# Nanobody design against ABHD10

The target was a sequence from Pseudomonadota annotated as mitochondrial palmitoyl-protein thioesterase ABHD10, possibly a single domain of that protein.

Target sequence: MPDLECPFEFPTPEGRSLRGLLIPPPTSNAPLLVFLSGFRSVHSGYKASAIAAWAAQNGCGCLRFDHLGHGISDGPFEAFRIGRGIEEAAAAIASVLQPGQALVLVGSSMGGWMGLEIARRRLLPVAGLLLIAPATEFIARRLGGALRARNRLSQDAGPCRHARPL

The starting nanobody (VHH) had this sequence: DVQLQESGGGLVQAGGSLRLSCAASGSIDSLIQVGWWRQAPGKEREFVARIVMNRPPTLADSVKGRFTISIDSAENTLALQMNRLKPEDTAVYYCFALGDYDYWGQGTQVTVSS

Co-folded model of the target and the binder:
């Protein structure tokens, strides 16, 4: 795992906490990648760990955390509600995002839908959205240019962009 | 689209108080984050205080115990109460809101004389 990760904790209004790991972006120009886990998945899974490792190697920040009722976060599993989950995720991301910093959401399954809702509802300045489904390679090919652009950023380009999505 | 307008800046002697206000064109209560940042001459813009939706305020260490941030929902304004001001607090103060963009006000000058 990247040596740059530190514990992340963010309280809900009800006194429960979301917990996970944060690689702070090294500069204000470096983007923040956020991994949004699927239903019954945790921040320490293979996909989340791979995204965090990529971010560390490429000078990006990375936030990964467990939804309420999942993994190391507070609350019973039965208390998780996706609508509340979207709002809690957006608030957690806002707590670490710096002004002007590019935000890229990486969502797996349910986490992909949550990322789409954050963007659709205009809750955060989402610069990019990468979707990972159970058939990850299939989804990547269907999403075409957006996913290819992300992969090519690791090989071809310098700092990430400040463009607003939509 | 959120437009932000600061007011309440001015000249004050060290130890004095000022209250900054920020009027917003849209509902402040619907924004994920609102806050205050400042920029002193020759320095980078720095964090002062913020409110992330439904959470207690967060303040920079340099202003804890002296500044208070609050939302007035009835007036749809964000306020920064600044007490026990020091010359080091001299800066342009900017209202900030986080939504689908970073929204900034034009800034208001605060000058603290010794």

The site on the target spanned F10 to P13, a helical face bearing A90, A91, A94 and S95, and the loop residues L97 to G100, R122 to P125 and L166. Numbering runs sequentially along each chain, with no antibody scheme, and every swap is in the binder. All structures and binding outcomes were computed, not measured. The starting design served as the first lead.

## Candidate 1

R55Y, D100A and D102Q drew a predicted call of little difference from the current lead, which stayed. In CDR2, tyrosine kept arginine's packing on target F10, T12 and P13 and added A91, but lost the hydrogen bond to the P11 backbone. The CDR3 swaps gave up salt bridges to target R122 and R164 while keeping their hydrogen bonds. Gains and losses may have cancelled.

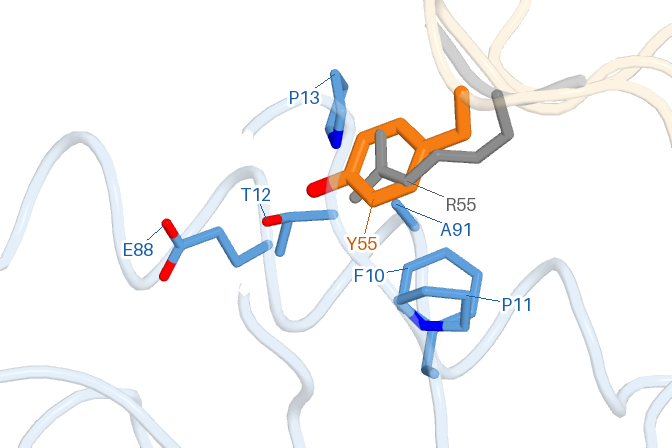
R55Y near target F10 to P13 and A91, with the old side chain gray, the new one orange and target residues blue. These views use one predicted model apiece and draw its polar contacts as dashes; some don't hold up in repeat predictions, and the text doesn't count them.

## Candidate 2

Binding with V52Y, D100E and Y101R was predicted to worsen, so the lead was unchanged. Tyrosine in CDR2 lay on target A94 and S95 instead of A91, and neighboring binder residues R50, N54 and R55 lost packing, perhaps displaced by the ring. Glutamate formed no salt bridge with target R122, while binder position 101 remained peripheral.

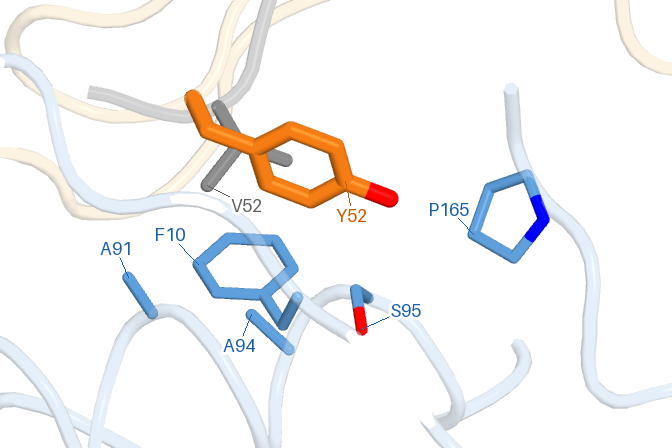
V52Y beside target F10, A91, A94 and S95.

## Candidate 3

Following V52D, D100E and D102E, the binder was expected to bind far more weakly, and the swaps were dropped. Aspartate left target A91 and only grazed F10, plausibly because a charge suits this nonpolar patch poorly. Binder R50 lost its hydrogen bond to target S95. E100 kept the salt bridge to target R122, but E102 lost the one to R164.

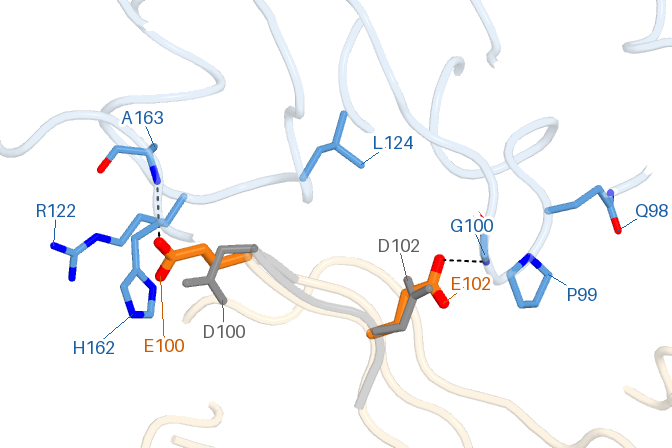
D100E and D102E near target P99, G100 and R122.

## Candidate 4

Q33F, R50E and D102L likely made a far looser binder than the current lead, and were discarded. No reliable pose emerged. The original side chains had hydrogen-bonded to the target backbone at A94, S95 and G100, respectively. Phenylalanine and leucine cannot do that, and glutamate reverses arginine's charge, so any of the three could have contributed.

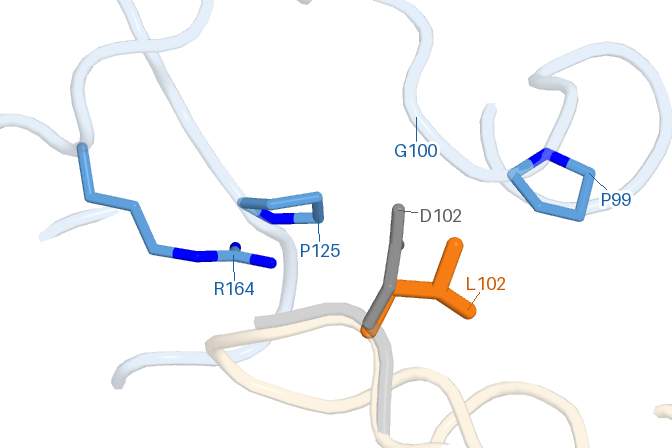
D102L laid onto the earlier design's pose, near target P99, G100 and R164.

## Candidate 5

Once D100L, Y101A and D102G were made, the predicted interaction was severely undermined, and the lead stood. The complex was too uncertain to read contacts from. Both CDR3 salt bridges were ruled out, but candidate 1 had tolerated that. Losing the side chain at binder position 102, or loosening the loop with glycine, may have mattered more.

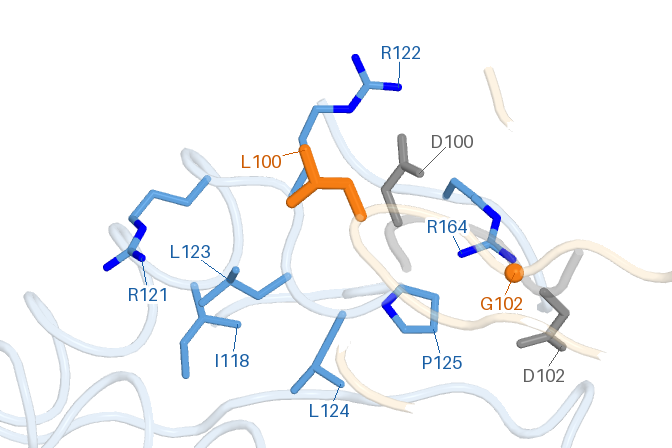
D100L and D102G laid onto the earlier design's pose, near target R122 to P125 and R164.

## Candidate 6

V52H, G99M, D100Y and D102E were flagged for a large predicted affinity loss and set aside. The binder could not be placed with confidence. All four swaps added bulk, which might have crowded binder position 52 against the target helix, or CDR3 against target R122 to P125.

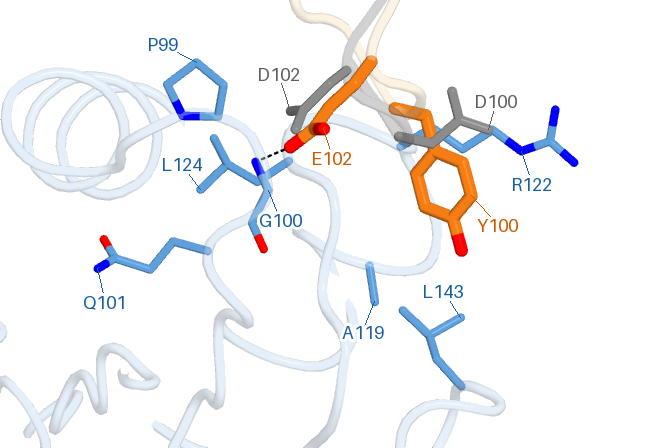
D100Y and D102E near target P99, G100, R122 and L124.

## Candidate 7

For I32L, R50K and D102W, the computed call was much worse, leaving the lead in place. There was no dependable pose. In CDR1, I32 had covered target A90, A91 and A94, and leucine branches differently. Lysine offers fewer hydrogen-bond donors than arginine, and tryptophan is far bulkier than aspartate. The three effects could not be separated.

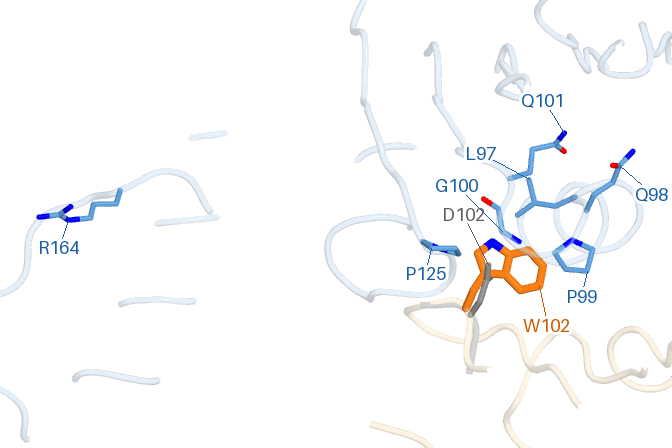
D102W near target L97 to Q101, P125 and R164.

## Candidate 8

Binding with F96V, G99N, D100N and D102N was predicted to worsen sharply, and none was kept. The modelled arrangement was unreliable. Valine removed a CDR3 ring that had rested on target P99, and the asparagines at binder positions 100 and 102 removed two charges. The cause remained open.

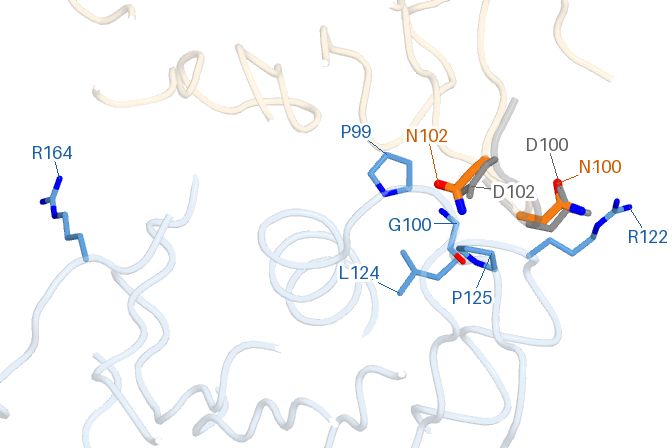
D100N and D102N near target P99, G100, R122 and R164.

## Candidate 9

Following N54V, R55W and D102L, the binder was expected to bind much more weakly, so the lead held. No convincing complex formed. Binder N54 and R55 had lain along the target's F10 to P13 stretch, where tryptophan might have been too large. Leucine also removed the polar group with which binder D102 had met target G100.

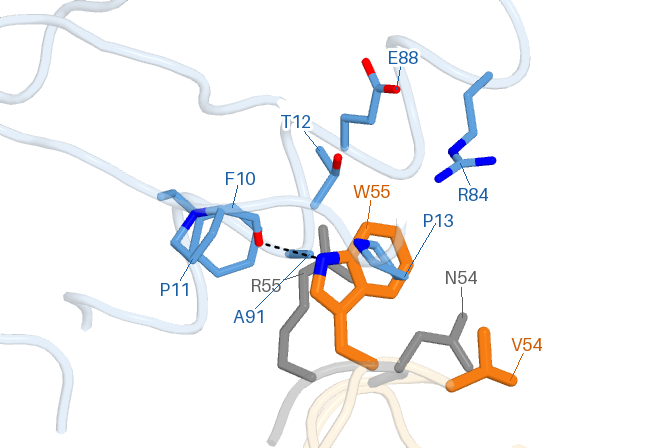
R55W and N54V near target F10 to P13, E88 and A91.

## Candidate 10

I32L, R55K, Y101D and D102E likely made the binder far looser than the current lead, which remained. The pose was again uncertain, leaving no contacts to explain the result. Three swaps were conservative, but even these altered shape or reach at residues that had touched target A94, F10 and P99.

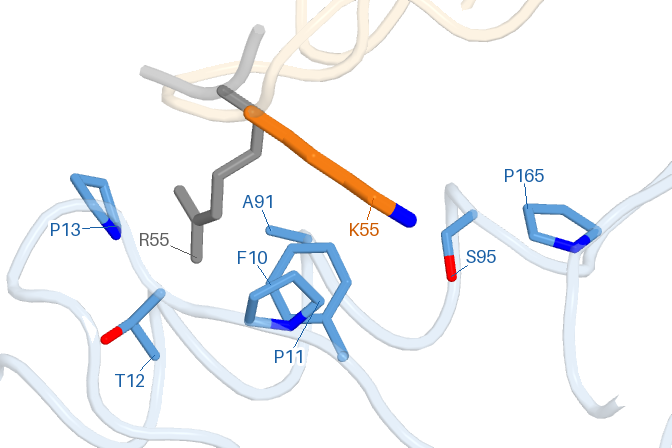
R55K near target F10 to P13 and A91.

## Candidate 11

Once R55Y, L98M and D100A were made, the predicted interaction was strengthened, and this became the current lead. Tyrosine spread across target F10 to P13 and A91, a surface suited to a flat ring. Methionine in CDR3 kept target A94, L97 and P125, while L124 passed to binder I32. Alanine retained the backbone hydrogen bond to target R122 without the salt bridge. Candidate 1 had shared R55Y and D100A, so the difference pointed to methionine, to keeping D102, or to both.

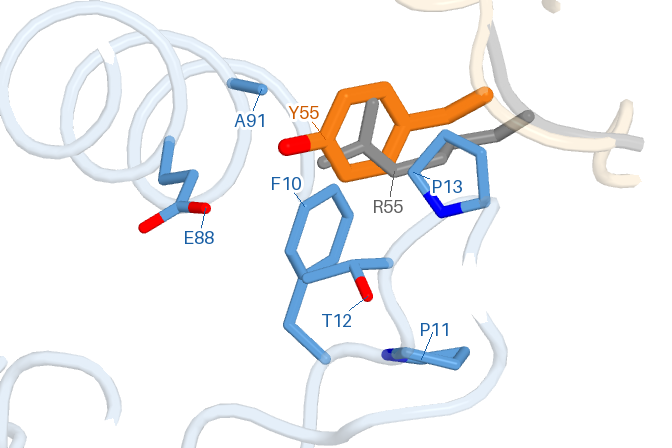
R55Y beside target F10 to P13, E88 and A91.

## Candidate 12

P56F, P57K, G99N and Y101N were flagged for a predicted affinity gain and carried forward as the current lead. In CDR2, phenylalanine reached target F10, P11 and S95, where proline had made no lasting contact. Binder V52 added packing on target F10 and S95, and binder Y55 hydrogen-bonded to the P11 backbone, though a few contacts elsewhere were lost. K57 made no steady contact and both asparagines only brushed the target, suggesting that the benefit came from a better-seated CDR2.

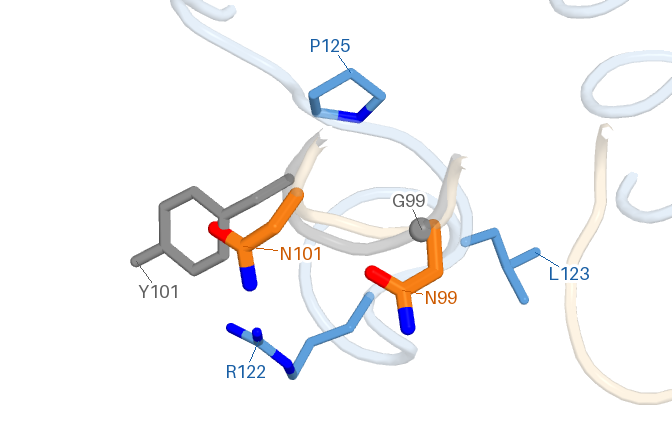
G99N and Y101N near target R122, L123 and P125.

## Candidate 13

V52S, Y55S, F96L and N101D drew a predicted call of far worse and were not adopted. The pose shifted. Of valine's partners on the target, F10, A91, A94 and S95, serine kept only A91. The other serine gave up tyrosine's packing and hydrogen bond. Leucine still met target P99, and aspartate gained a salt bridge to R122, which apparently could not offset the lost nonpolar surface.

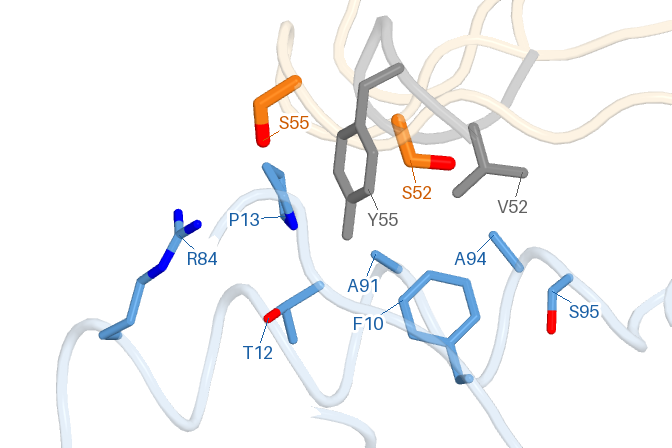
V52S and Y55S near target F10, T12, P13, A91, A94 and S95.

## Candidate 14

Binding with L31F, M53A, F56P and M98R was predicted to hold about level, so the lead did not change. Arginine kept methionine's packing and added hydrogen bonds to the target backbone at L97 and Q98. Against that, proline touched only target P11, alanine left A91, and CDR1 lost its contacts with A94 and L124. Binder position 31 stayed out of steady contact. The changes seemed to balance.

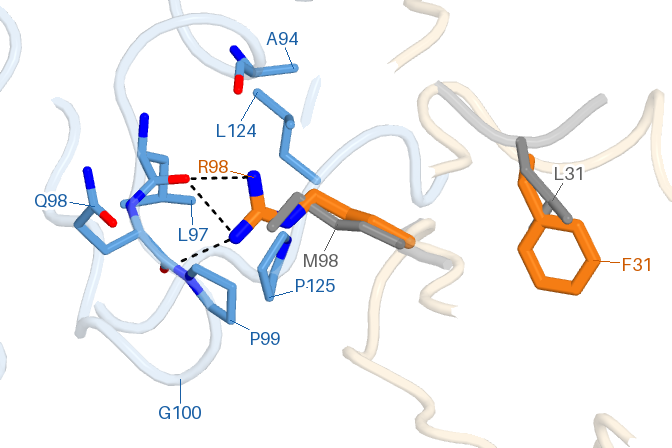
M98R and L31F, with target A94, L97, Q98 and P125.

## Candidate 15

Following Q33L, M53A and F56H, the binder was expected to bind more strongly, and it became the current lead. Leucine in CDR1 lost the hydrogen bond to target A94, and alanine only skimmed A91. Histidine kept a ring on target F10 and P11 but left S95. The contacts, all losses, did not explain the gain.

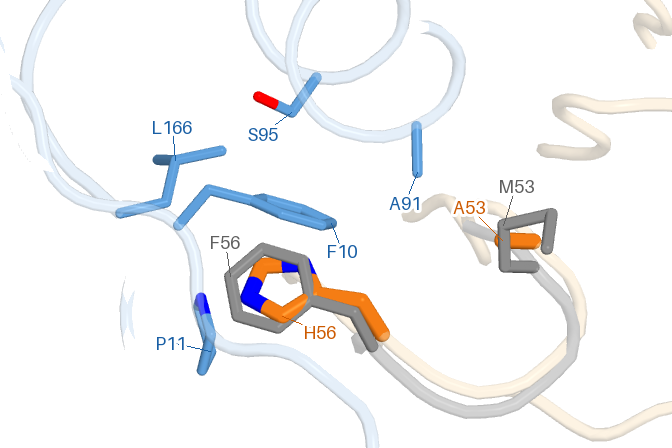
F56H and M53A near target F10, P11, A91 and S95.

## Candidate 16

I32M, V52D and T58S likely made a far looser binder than the current lead, and were dropped. Methionine extended isoleucine's packing to target L123 and L124, while serine loosened the contact with L166. Aspartate kept only target F10, leaving the helix, and binder Y55 lost F10, T12 and its P11 hydrogen bond. As in candidate 3, a charge at binder position 52 seemed to unsettle CDR2.

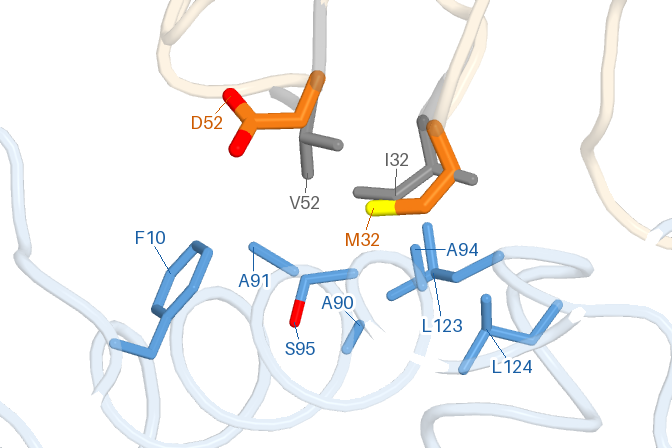
I32M and V52D near target F10, A90, A91, A94, L123 and L124.

## Overall best design

Candidate 15 was best overall, with a confidently modelled interface and predicted binding far better than the start. It carried Q33L, M53A, R55Y, P56H, P57K, L98M, G99N, D100A and Y101N.

Final sequence: DVQLQESGGGLVQAGGSLRLSCAASGSIDSLILVGWWRQAPGKEREFVARIVANYHKTLADSVKGRFTISIDSAENTLALQMNRLKPEDTAVYYCFAMNANDYWGQGTQVTVSS

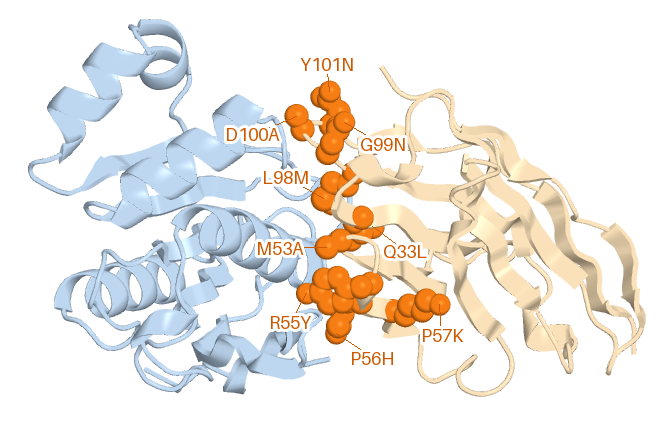
The whole final complex, with the target pale blue, the binder pale orange and side chains that differ from the start as orange spheres.

## What the target wants

No swap was tested alone, so these preferences are inferences. The predictions favored compact nonpolar side chains, binder I32 and V52, against the target's alanine-rich helix, with binder R50 hydrogen-bonded to the S95 backbone. They favored rings, binder Y55 and H56, along target F10 to P13, with binder T58 on L166.

Target P99 was covered by binder W37, F96 and W104, and target L97 and P125 by the flexible binder M98. Binder position 100 met target R122 through a backbone hydrogen bond, for which alanine sufficed. Binder position 102 appeared to need a polar group for the target G100 backbone: aspartate was retained, glutamine was tolerated, and every other replacement came in a much poorer candidate.

The predictions argued against charged, polar or aromatic replacements for binder V52, against shrinking Y55 to serine, and against trading nonpolar packing for a salt bridge.